# Fitting an antibody to an acidic protein surface

An acidic surface poses a problem for any binder. Its carboxylates are well solvated by water, and covering them is costly unless they gain new polar partners. The target here, a regulator of ribonuclease activity B domain-containing protein from Gammaproteobacteria, presents such groups on its strands and loops, beside a helix that mixes charged and nonpolar side chains.

Target sequence: MLGAKSMKSNNYERNVKVLEALQDAGSNVDKEHNIEHHFYCVSEESYQKLLELGRSAGYKIMFEGSADYGDGKMWQLDLVKSVKPSIDVLEAQTLELEAFAEKTESDYDGWGTEVEV

Starting antibody Fv: VH: EVQLQESGPSLVKPSQTLSLTCSVTGDSISRQRWSWIRKFPGNKLEYMGYIYKDISLLYHPSLKSRISITRDTSKNQYYLQLNSVTTEDTATYYCASIRDFVWGAGTTVTVSS VL: DIVLTQSPATLSVTPGDSVSLSCRASQSVRHGLHWYQQKSHESPRLLIKYISFRASGIPSRFSGSGSGTDFTLSINSVETEDFGMYFCQQRKNGVSTFGGGTKLEIK

Structure prediction before any mutation:
């Protein structure tokens, strides 16, 4: 009993919905999927901190967006890890990544993946 | 620079399926999340859902059984299909990029017999 | 679901006045609060992204501020071209909700 964790993330309902969408699209959840977690950073400092945390936690880092021109710059990137998608795994990842977002003053914006048949 | 353009019918009869196309230029549709949004008479905006790769996420619970968002990477297009429409689906429909905040010009669809 | 409440519903002003439009979220949206202007028969025009970042081409008389659940769009010295509808948008996990809008109209 002690030490067991059964808490749900603030993203639980969304994780359920995205996992349902993945299965409805015909994906085989018994296969590994590259789960791509989306982030936004409003400063370069936040971006660099998030890169360091993500790498330390075993995520691959991808920069998918460019900074806007105009009155400010934004950084957009994915933290990617290969897992067999299940609600328990996705909850553990999203709890960890929301904590990363808090520590780095970044914004976590959900996840997606390609279908694996 | 990303540009989006909606196309499809302007008039659809009740109980039929509304099918819209969003044509994207300036970026590959595989590189980000792409959304559909509609504006009802009376200026209420409703986020319908998005697609990323082959996964669509349907936002509005009332749309879950009627909506499909799909893509064709070779045409750099993504699509909205809304089944069993009623007059309450009369709206201006927009496609939009999530990452770039770019909206199409919108297409007005009237559901009427 | 995150509800955005905009106030006032209508704001009547004379050109040259300075105004503030409110958007209140039912729970924290962190940085994910954006502002749009929409005039009749046009698509929404992004004004401000991520609370305070002006979109390209937006005049400096527009500014955004706030944090957590309370957000403000300010327009210093309203010009005649500024009349129309203003919406706030939040986005979490790629999914958005919109406020009901504030109509800015000539007094």
């Amino acid at each position: 009993m002690l030490g067991a964790k059964s808490m749900k993330s603030n993203n639980y309902e969304r994780n359920v919905k995205v996992l349902e969408a993945l299965q409805d699209a015909g994906s085989n959840v018994d296969k590994e999927h590259n789960i791509e977690h989306h982030f936004y950073c409003v400063s370069e400092e936040s971006y660099q901190k998030l890169l360091e945390l993500g790498r330390s936690a075993g995520y691959k880092i991808m920069f998918e967006g460019s900074a806007d021109y105009g009155d400010g710059k934004m950084w957009q990137l994915d933290l990617v890890k290969s897992v067999k998608p299940s609600i328990d795994v996705l909850e553990a990842q999203t709890l960890e990544l929301e904590a990363f977002a808090e520590k780095t003053e970044s914004d976590y914006d959900g996840w997606g993946t390609e279908v694996e048949v | 620079e990303v540009q989006l353009q909606e196309s499809g019918p302007s008039l659809v009869k009740p109980s039929q399926t509304l099918s819209l196309t969003c044509s994207v230029t300036g970026d590959s549709i595989s590189r980000q999340r792409w959304s559909w949004i509609r504006k009802f008479p009376g200026n209420k905006l409703e986020y319908m859902g998005y697609i990323y790769k082959d996964i669509s996420l349907l936002y509005h619970p009332s749309l879950k059984s009627r909506i499909s968002i799909t893509r064709d990477t070779s045409k750099n297009q993504y699509y909205l299909q809304l089944n069993s429409v009623t007059t309450e689906d009369t709206a201006t429909y927009y496609c939009a990029s999530i990452r770039d905040f770019v909206w199409g010009a919108g297409t007005t669809v009237t559901v009427s017999s | 679901d995150i509800v955005l409440t905009q106030s006032p519903a209508t704001l009547s002003v004379t050109p040259g006045d300075s105004v503030s439009l409110s958007c209140r979220a039912s729970q924290s949206v962190r940085h994910g609060l954006h502002w749009y202007q929409q005039k009749s028969h046009e698509s929404p025009r992004l004004l401000i992204k991520y609370i305070s970042f002006r979109a390209s081409g937006i005049p400096s008389r527009f500014s955004g501020s706030g944090s957590g659940t309370d957000f403000t769009l300010s327009i210093n010295s309203v010009e005649t071209e500024d009349f129309g509808m203003y919406f706030c948008q939040q986005r979490k996990n790629g999914v958005s909700t919109f406020g009901g809008g504030t109509k800015l109209e000539i007094k």

All structures and binding effects described here are predicted by computation, and none is measured in a laboratory. Numbering runs sequentially along each chain rather than by an antibody scheme. Antibody residues are marked heavy or light, and all other numbered residues belong to the target. Each trial is made from, and compared with, the working design, meaning the best so far.

## Heavy CDR-H1 and CDR-H2

Trial 1 makes heavy p.Arg31Asn, and predicted binding is essentially unchanged. Both side chains only graze target Glu64, so the arginine's charge seems to contribute little here. The starting antibody remains the working design.

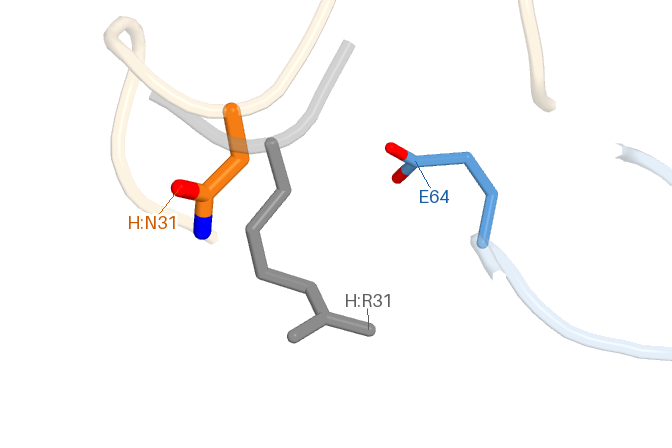
Heavy p.Arg31Asn beside target Glu64, with the old side chain in gray, the new one in orange and the target in blue. Only one of the repeated predictions is pictured each time, with dashes for its possible hydrogen bonds; the text goes by what most predictions agree on, which may be fewer bonds.

Trial 2 combines heavy p.Tyr50Gly and heavy p.Tyr52Arg, and computed binding goes down sharply. Heavy Tyr52 hydrogen-bonds to target Glu36 and rests against Glu36, His38 and Gly112. Arginine forms salt bridges with Glu36 and Asp78 and still engages His38, but gives up the packing on Glu36 and Gly112. Glycine removes the faint contact of heavy Tyr50 with Trp111. The new ion pairs apparently cannot make up for the missing rings, though the cost cannot be divided between the substitutions.

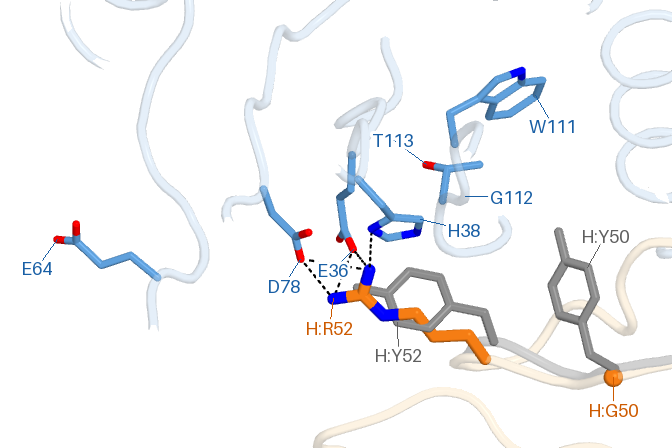
Heavy p.Tyr50Gly and p.Tyr52Arg among target residues including Glu36, His38, Asp78 and Trp111.

Trial 3 pairs heavy p.Ser56Phe with light p.Gly32Asn and is expected to reduce affinity. Like their predecessors, the new residues merely brush target Ala21 and Asp107, respectively. Nearby, Asp107 loses its salt bridge to light Arg30 and a hydrogen bond to light His31. Replacing glycine may disturb CDR-L1, but neither substitution is tested alone.

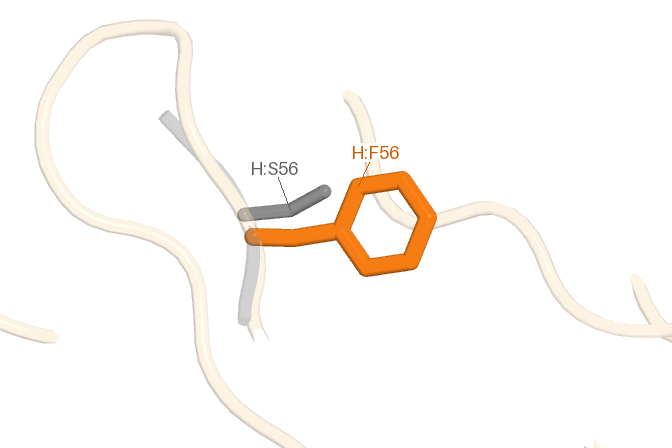
Heavy p.Ser56Phe, with no target residue near enough to be drawn.

## Light CDR-L3 and the target helix

In trial 4, light p.Lys92Arg and light p.Val95Tyr leave computed binding about level. Light Arg92, like the lysine, makes only glancing contacts around target Asn10 and Asp109. Light Tyr95 lies against Arg14 as valine does, so its extra size brings no evident advantage. Neither substitution is kept.

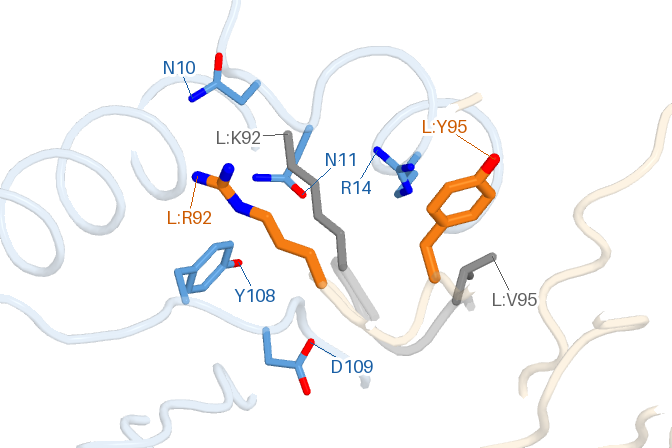
Light p.Lys92Arg and p.Val95Tyr with target Asn10, Asn11, Arg14, Tyr108 and Asp109.

## Heavy CDR-H2 between strands and helix

Trial 5 introduces heavy p.Tyr52Lys and heavy p.Ile55Val, and predicted binding is weaker. Lysine retains the tyrosine's packing partners and replaces its hydrogen bond with salt bridges to target Glu36 and Asp78. Heavy Ile55 sits against Ala21, Leu22 and Thr113, whereas valine meets Val18, Leu22 and Thr113. As in trial 2, extra salt bridges accompany a poorer result, perhaps because burying a flexible, charged side chain costs more than they return.

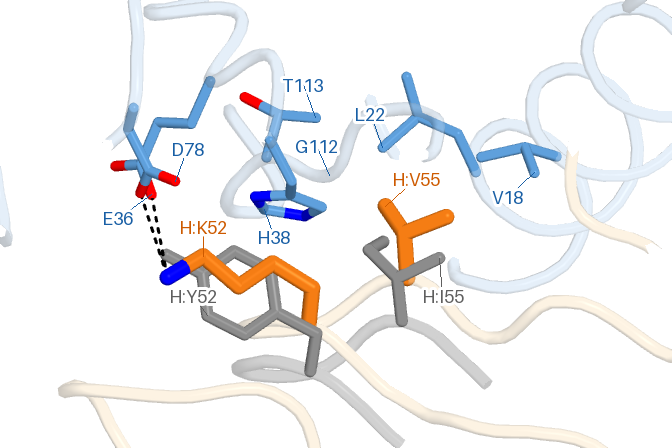
Heavy p.Tyr52Lys and p.Ile55Val among target residues including Val18, Leu22, Glu36 and Asp78.

Trial 6 makes heavy p.Ile55Val alone, which is expected to enhance affinity. Valine keeps the nonpolar contacts with target Ala21 and Leu22 and lets go of Thr113. No new contact explains the gain, although the shorter side chain may fit the helix more easily. The result also points to the lysine as the liability in trial 5. Heavy Val55 enters the working design.

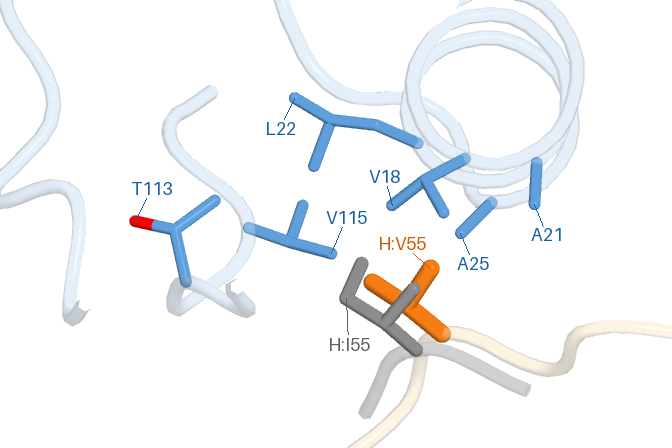
Heavy p.Ile55Val with target Val18, Ala21, Leu22, Ala25, Thr113 and Val115.

## The loops facing the acidic strands

Trial 7, heavy p.Arg99His with light p.Arg30Ile, is strongly disfavored by the calculation. Heavy Arg99 leans on target Gln76, which histidine scarcely reaches. Light Arg30 forms a salt bridge with Asp107 and hydrogen-bonds to the backbone of Ala101 and Ser106. Isoleucine has no side-chain donors and finds no lasting contact. Light His31 also loses its hydrogen bonds to Asp107, suggesting that a wider polar network comes apart.

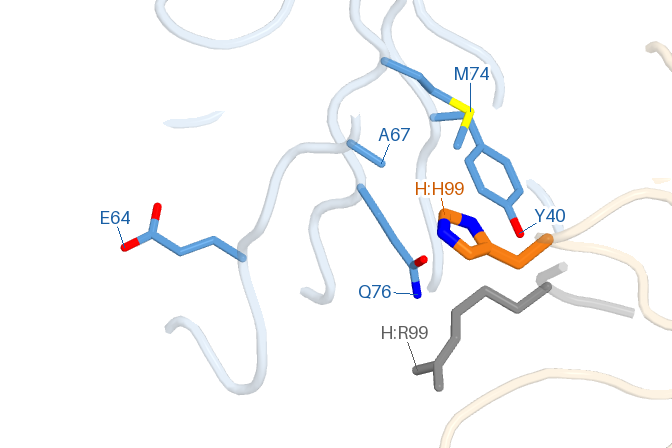
Heavy p.Arg99His with target Tyr40, Glu64, Ala67, Met74 and Gln76.

Trial 8 brings together heavy p.Lys53Gln and light p.Tyr50His and is computed to be roughly neutral. Glutamine stays against target Glu114 without the lysine's salt bridge, while heavy Arg31 picks up salt bridges to Glu36 and Glu114, possibly in compensation. Light His50 covers Tyr40, Val42 and Met74 just as tyrosine does. The working design is unchanged.

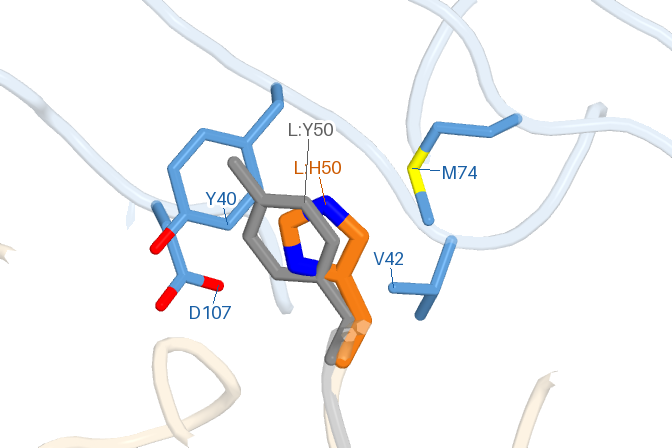
Light p.Tyr50His with target Tyr40, Val42, Met74 and Asp107.

With heavy p.Arg33His and light p.Arg30Thr in trial 9, predicted binding is much weaker. Heavy His33 still touches target His38 but lacks the arginine's salt bridge to Asp109 and hydrogen bond to that residue's backbone. Light Thr30 hydrogen-bonds to Asp107, in place of a salt bridge there and bonds to the Ala101 and Ser106 backbone. Arginine's reach and charge probably matter at one or both positions.

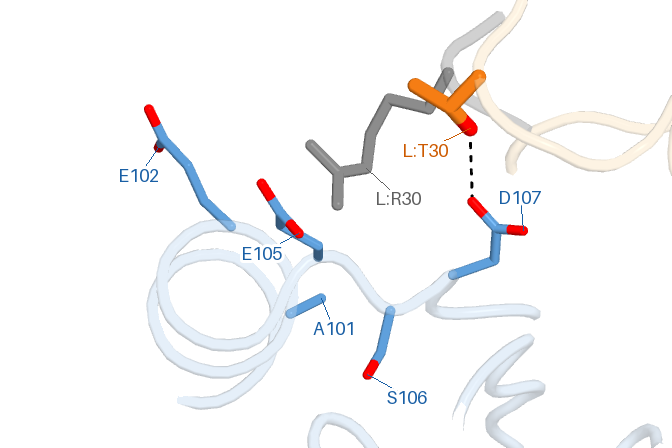
Light p.Arg30Thr with target Ala101, Glu102, Glu105, Ser106 and Asp107.

Trial 10 tests heavy p.Tyr50Phe with light p.His31Lys, and computed binding goes down steeply. Beforehand, heavy Tyr50 only skims target Val18 and Trp111, while light His31 nestles against Val42 and Asp107 and hydrogen-bonds to Asp107 through both backbone and side chain. The variant cannot be placed reliably on the target, so there are no new contacts from which to explain the loss.

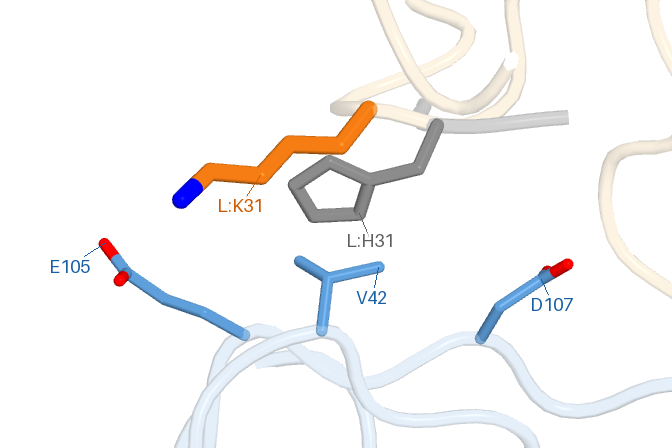
Light p.His31Lys with target Val42, Glu105 and Asp107.

## Light CDR-L2 and CDR-L3

Trial 11 makes light p.Phe53Met and light p.Val95Glu, a pair computed to be favorable. Methionine preserves the phenylalanine's contacts with target Val42 and Met74 and trades Gly72 for Lys73. Glutamate lies against Arg14 as valine does, and adds salt bridges to Arg14 and Lys17. The backbone of heavy Leu58 also gains a hydrogen bond to Lys17. Matching this basic patch plausibly outweighs losses elsewhere, including the salt bridge from heavy Lys64 to Glu20, although the glutamate's share is not isolated. Both substitutions are carried forward.

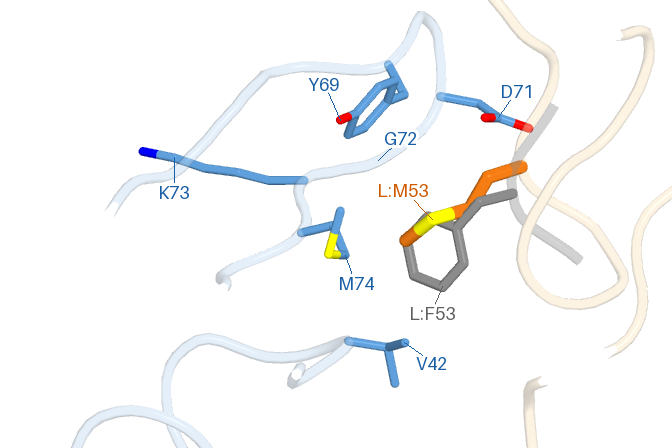
Light p.Phe53Met with target Val42, Tyr69, Asp71, Gly72, Lys73 and Met74.

## The heavy chain near the target's C-terminus

Trial 12, heavy p.Asp54Leu, is expected to reduce affinity greatly. Aspartate makes only marginal contact with target Ala25 and Val115, and leucine is similarly loose against Thr113 and Val115. These contacts do not explain the loss. Aspartate often stabilizes tight turns, so it may be supporting the shape of CDR-H2.

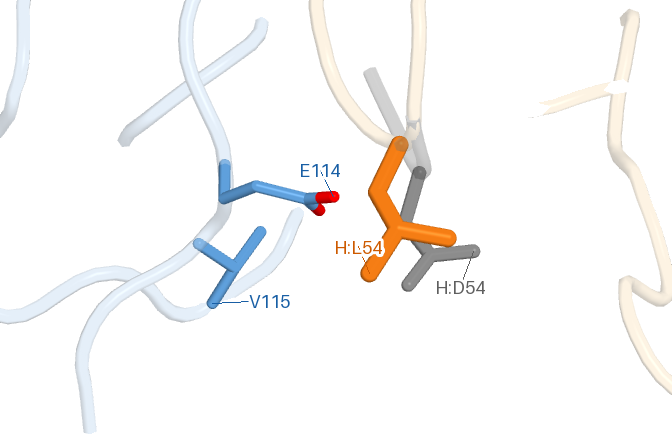
Heavy p.Asp54Leu beside target Glu114 and Val115.

Trial 13 combines heavy p.Arg33Ser and heavy p.Tyr52Asp and is computed to be unfavorable. Serine keeps none of the arginine's hold on target His38 and Asp109. Aspartate hydrogen-bonds to His38 and the Gly112 backbone, but loses the tyrosine's bond to Glu36. The salt bridge from heavy Lys53 to Glu114 disappears too. Removing a positive charge while adding a negative one probably suits these acidic strands poorly.

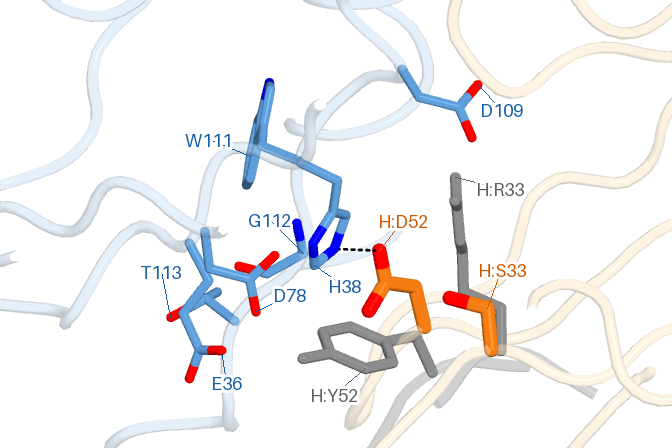
Heavy p.Arg33Ser and p.Tyr52Asp among target residues including Glu36, His38, Asp109 and Gly112.

## Around target Asp109 and the flanking patches

In trial 14, light p.Arg91Phe makes predicted binding far weaker. Arginine has little direct contact with target Asp109, whereas the phenyl ring presses against it. Light Asn93 loses its backbone hydrogen bond to Asp109 and its packing with Arg14. A likely reading is that the rigid, nonpolar ring crowds a carboxylate to which it can offer no hydrogen bond.

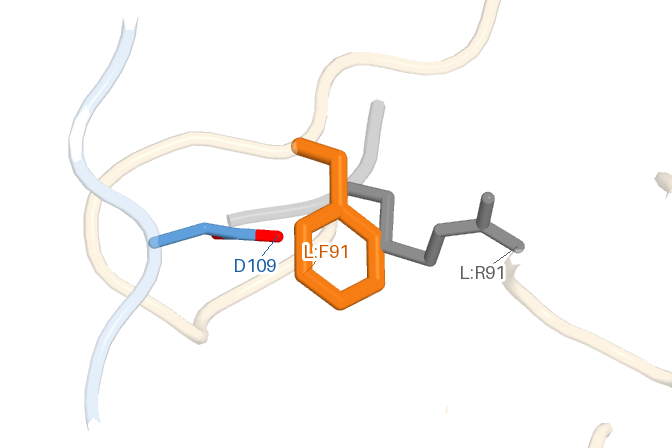
Light p.Arg91Phe beside target Asp109.

Trial 15 introduces light p.Gly94Trp, which is heavily disfavored by the calculation. Glycine just approaches target Asp109. Tryptophan makes a backbone hydrogen bond to it and spreads across Arg14, Asn15, Val18, Thr94 and the stretch from Tyr108 to Trp111. Meanwhile, heavy Leu57 leaves Arg14, and the backbone bonds from heavy Leu58 to Lys17 and light Asn93 to Asp109 break. The indole seems to make room for itself by displacing established contacts.

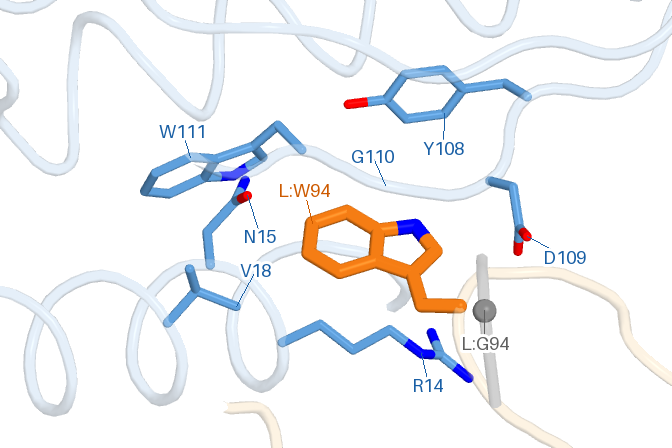
Light p.Gly94Trp, with the old binder overlaid on the new pose, among target residues including Arg14, Val18, Asp109 and Trp111.

Trial 16 applies light p.Met53Leu and light p.Glu95Val, and computed binding goes down. Leucine only skirts target Asp71 through Met74, losing the methionine's closer fit with Val42, Lys73 and Met74. Valine still touches Arg14 but cannot form the salt bridges to Arg14 and Lys17. This agrees with trial 11, though the two positions again change together.

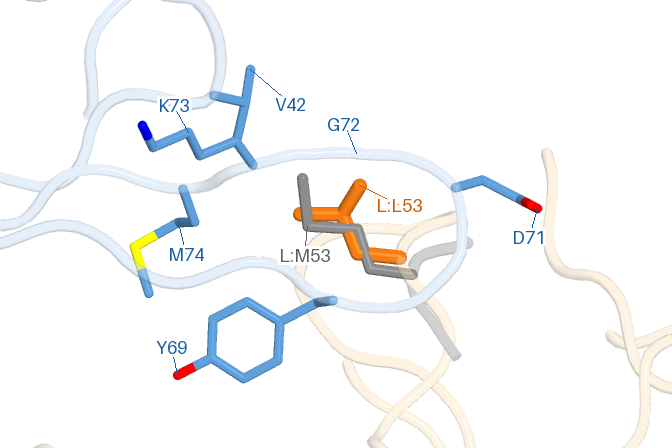
Light p.Met53Leu with target Val42, Tyr69, Asp71, Gly72, Lys73 and Met74.

Trial 17 pairs heavy p.Lys53His with light p.Arg91Ser, and predicted binding is stronger. Histidine gives up the lysine's salt bridge to target Glu114, but hydrogen-bonds to Glu36 and lies against Thr113 as well as Glu114. Serine, like arginine, has only slight contact with Asp109, while the backbone of light Gly94 gains a hydrogen bond to that residue. Neither substitution can be credited alone, but the result suggests that trial 14 suffers more from adding the ring than from losing the charge. Both substitutions are kept.

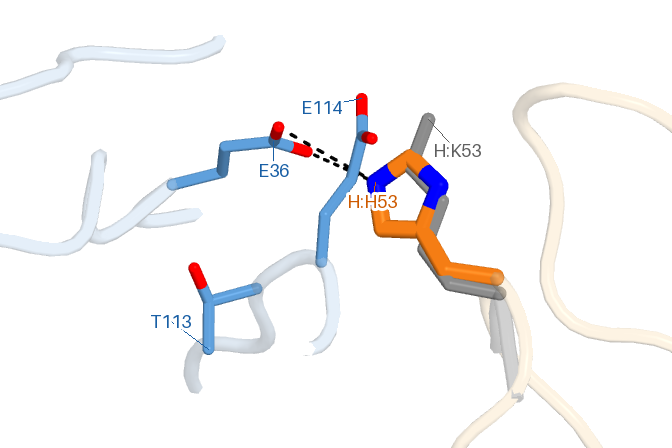
Heavy p.Lys53His with target Glu36, Thr113 and Glu114.

## The whole interface

The best design overall carries heavy p.Lys53His and p.Ile55Val together with light p.Phe53Met, p.Arg91Ser and p.Val95Glu. Its predicted binding is much stronger than that of the starting antibody, and its interface is modelled with confidence.

Final sequence: VH: EVQLQESGPSLVKPSQTLSLTCSVTGDSISRQRWSWIRKFPGNKLEYMGYIYHDVSLLYHPSLKSRISITRDTSKNQYYLQLNSVTTEDTATYYCASIRDFVWGAGTTVTVSS VL: DIVLTQSPATLSVTPGDSVSLSCRASQSVRHGLHWYQQKSHESPRLLIKYISMRASGIPSRFSGSGSGTDFTLSINSVETEDFGMYFCQQSKNGESTFGGGTKLEIK

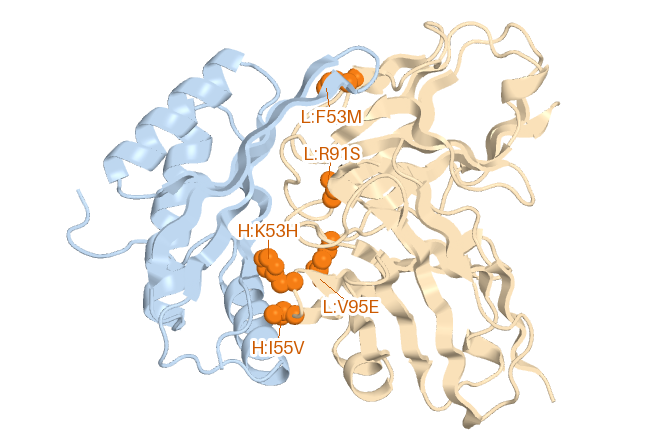
The final complex, with the target in pale blue, the antibody in pale orange and the side chains that differ from the start as orange spheres.

Along the acidic strands, the predictions favor well-placed hydrogen-bond donors. These include heavy Arg33 at target Asp109, light Arg30 and light His31 at Asp107, and heavy Arg99 at Gln76 and Asp78. Near Glu36, they favor polar rings, as in heavy Tyr52 and heavy His53.

On the helix, the favored design sets a compact hydrophobic residue, heavy Val55, against Ala21 and Leu22, and an acid, light Glu95, against Arg14 and Lys17. Flexible light Met53 meets the loop around Gly72. Small residues at light positions 91 and 94 appear to let the backbone of light Asn93 and light Gly94 reach Asp109, and heavy Asp54 is worth keeping despite its sparse contacts. Many of these preferences rest on paired substitutions and are correspondingly tentative.

The predictions argue against stripping the arginines at heavy position 33 and light position 30, putting a charge at heavy position 52, or forcing bulky aromatics into light positions 91 and 94. On this surface, they favor added contacts that leave the polar network around Asp107 and Asp109 intact.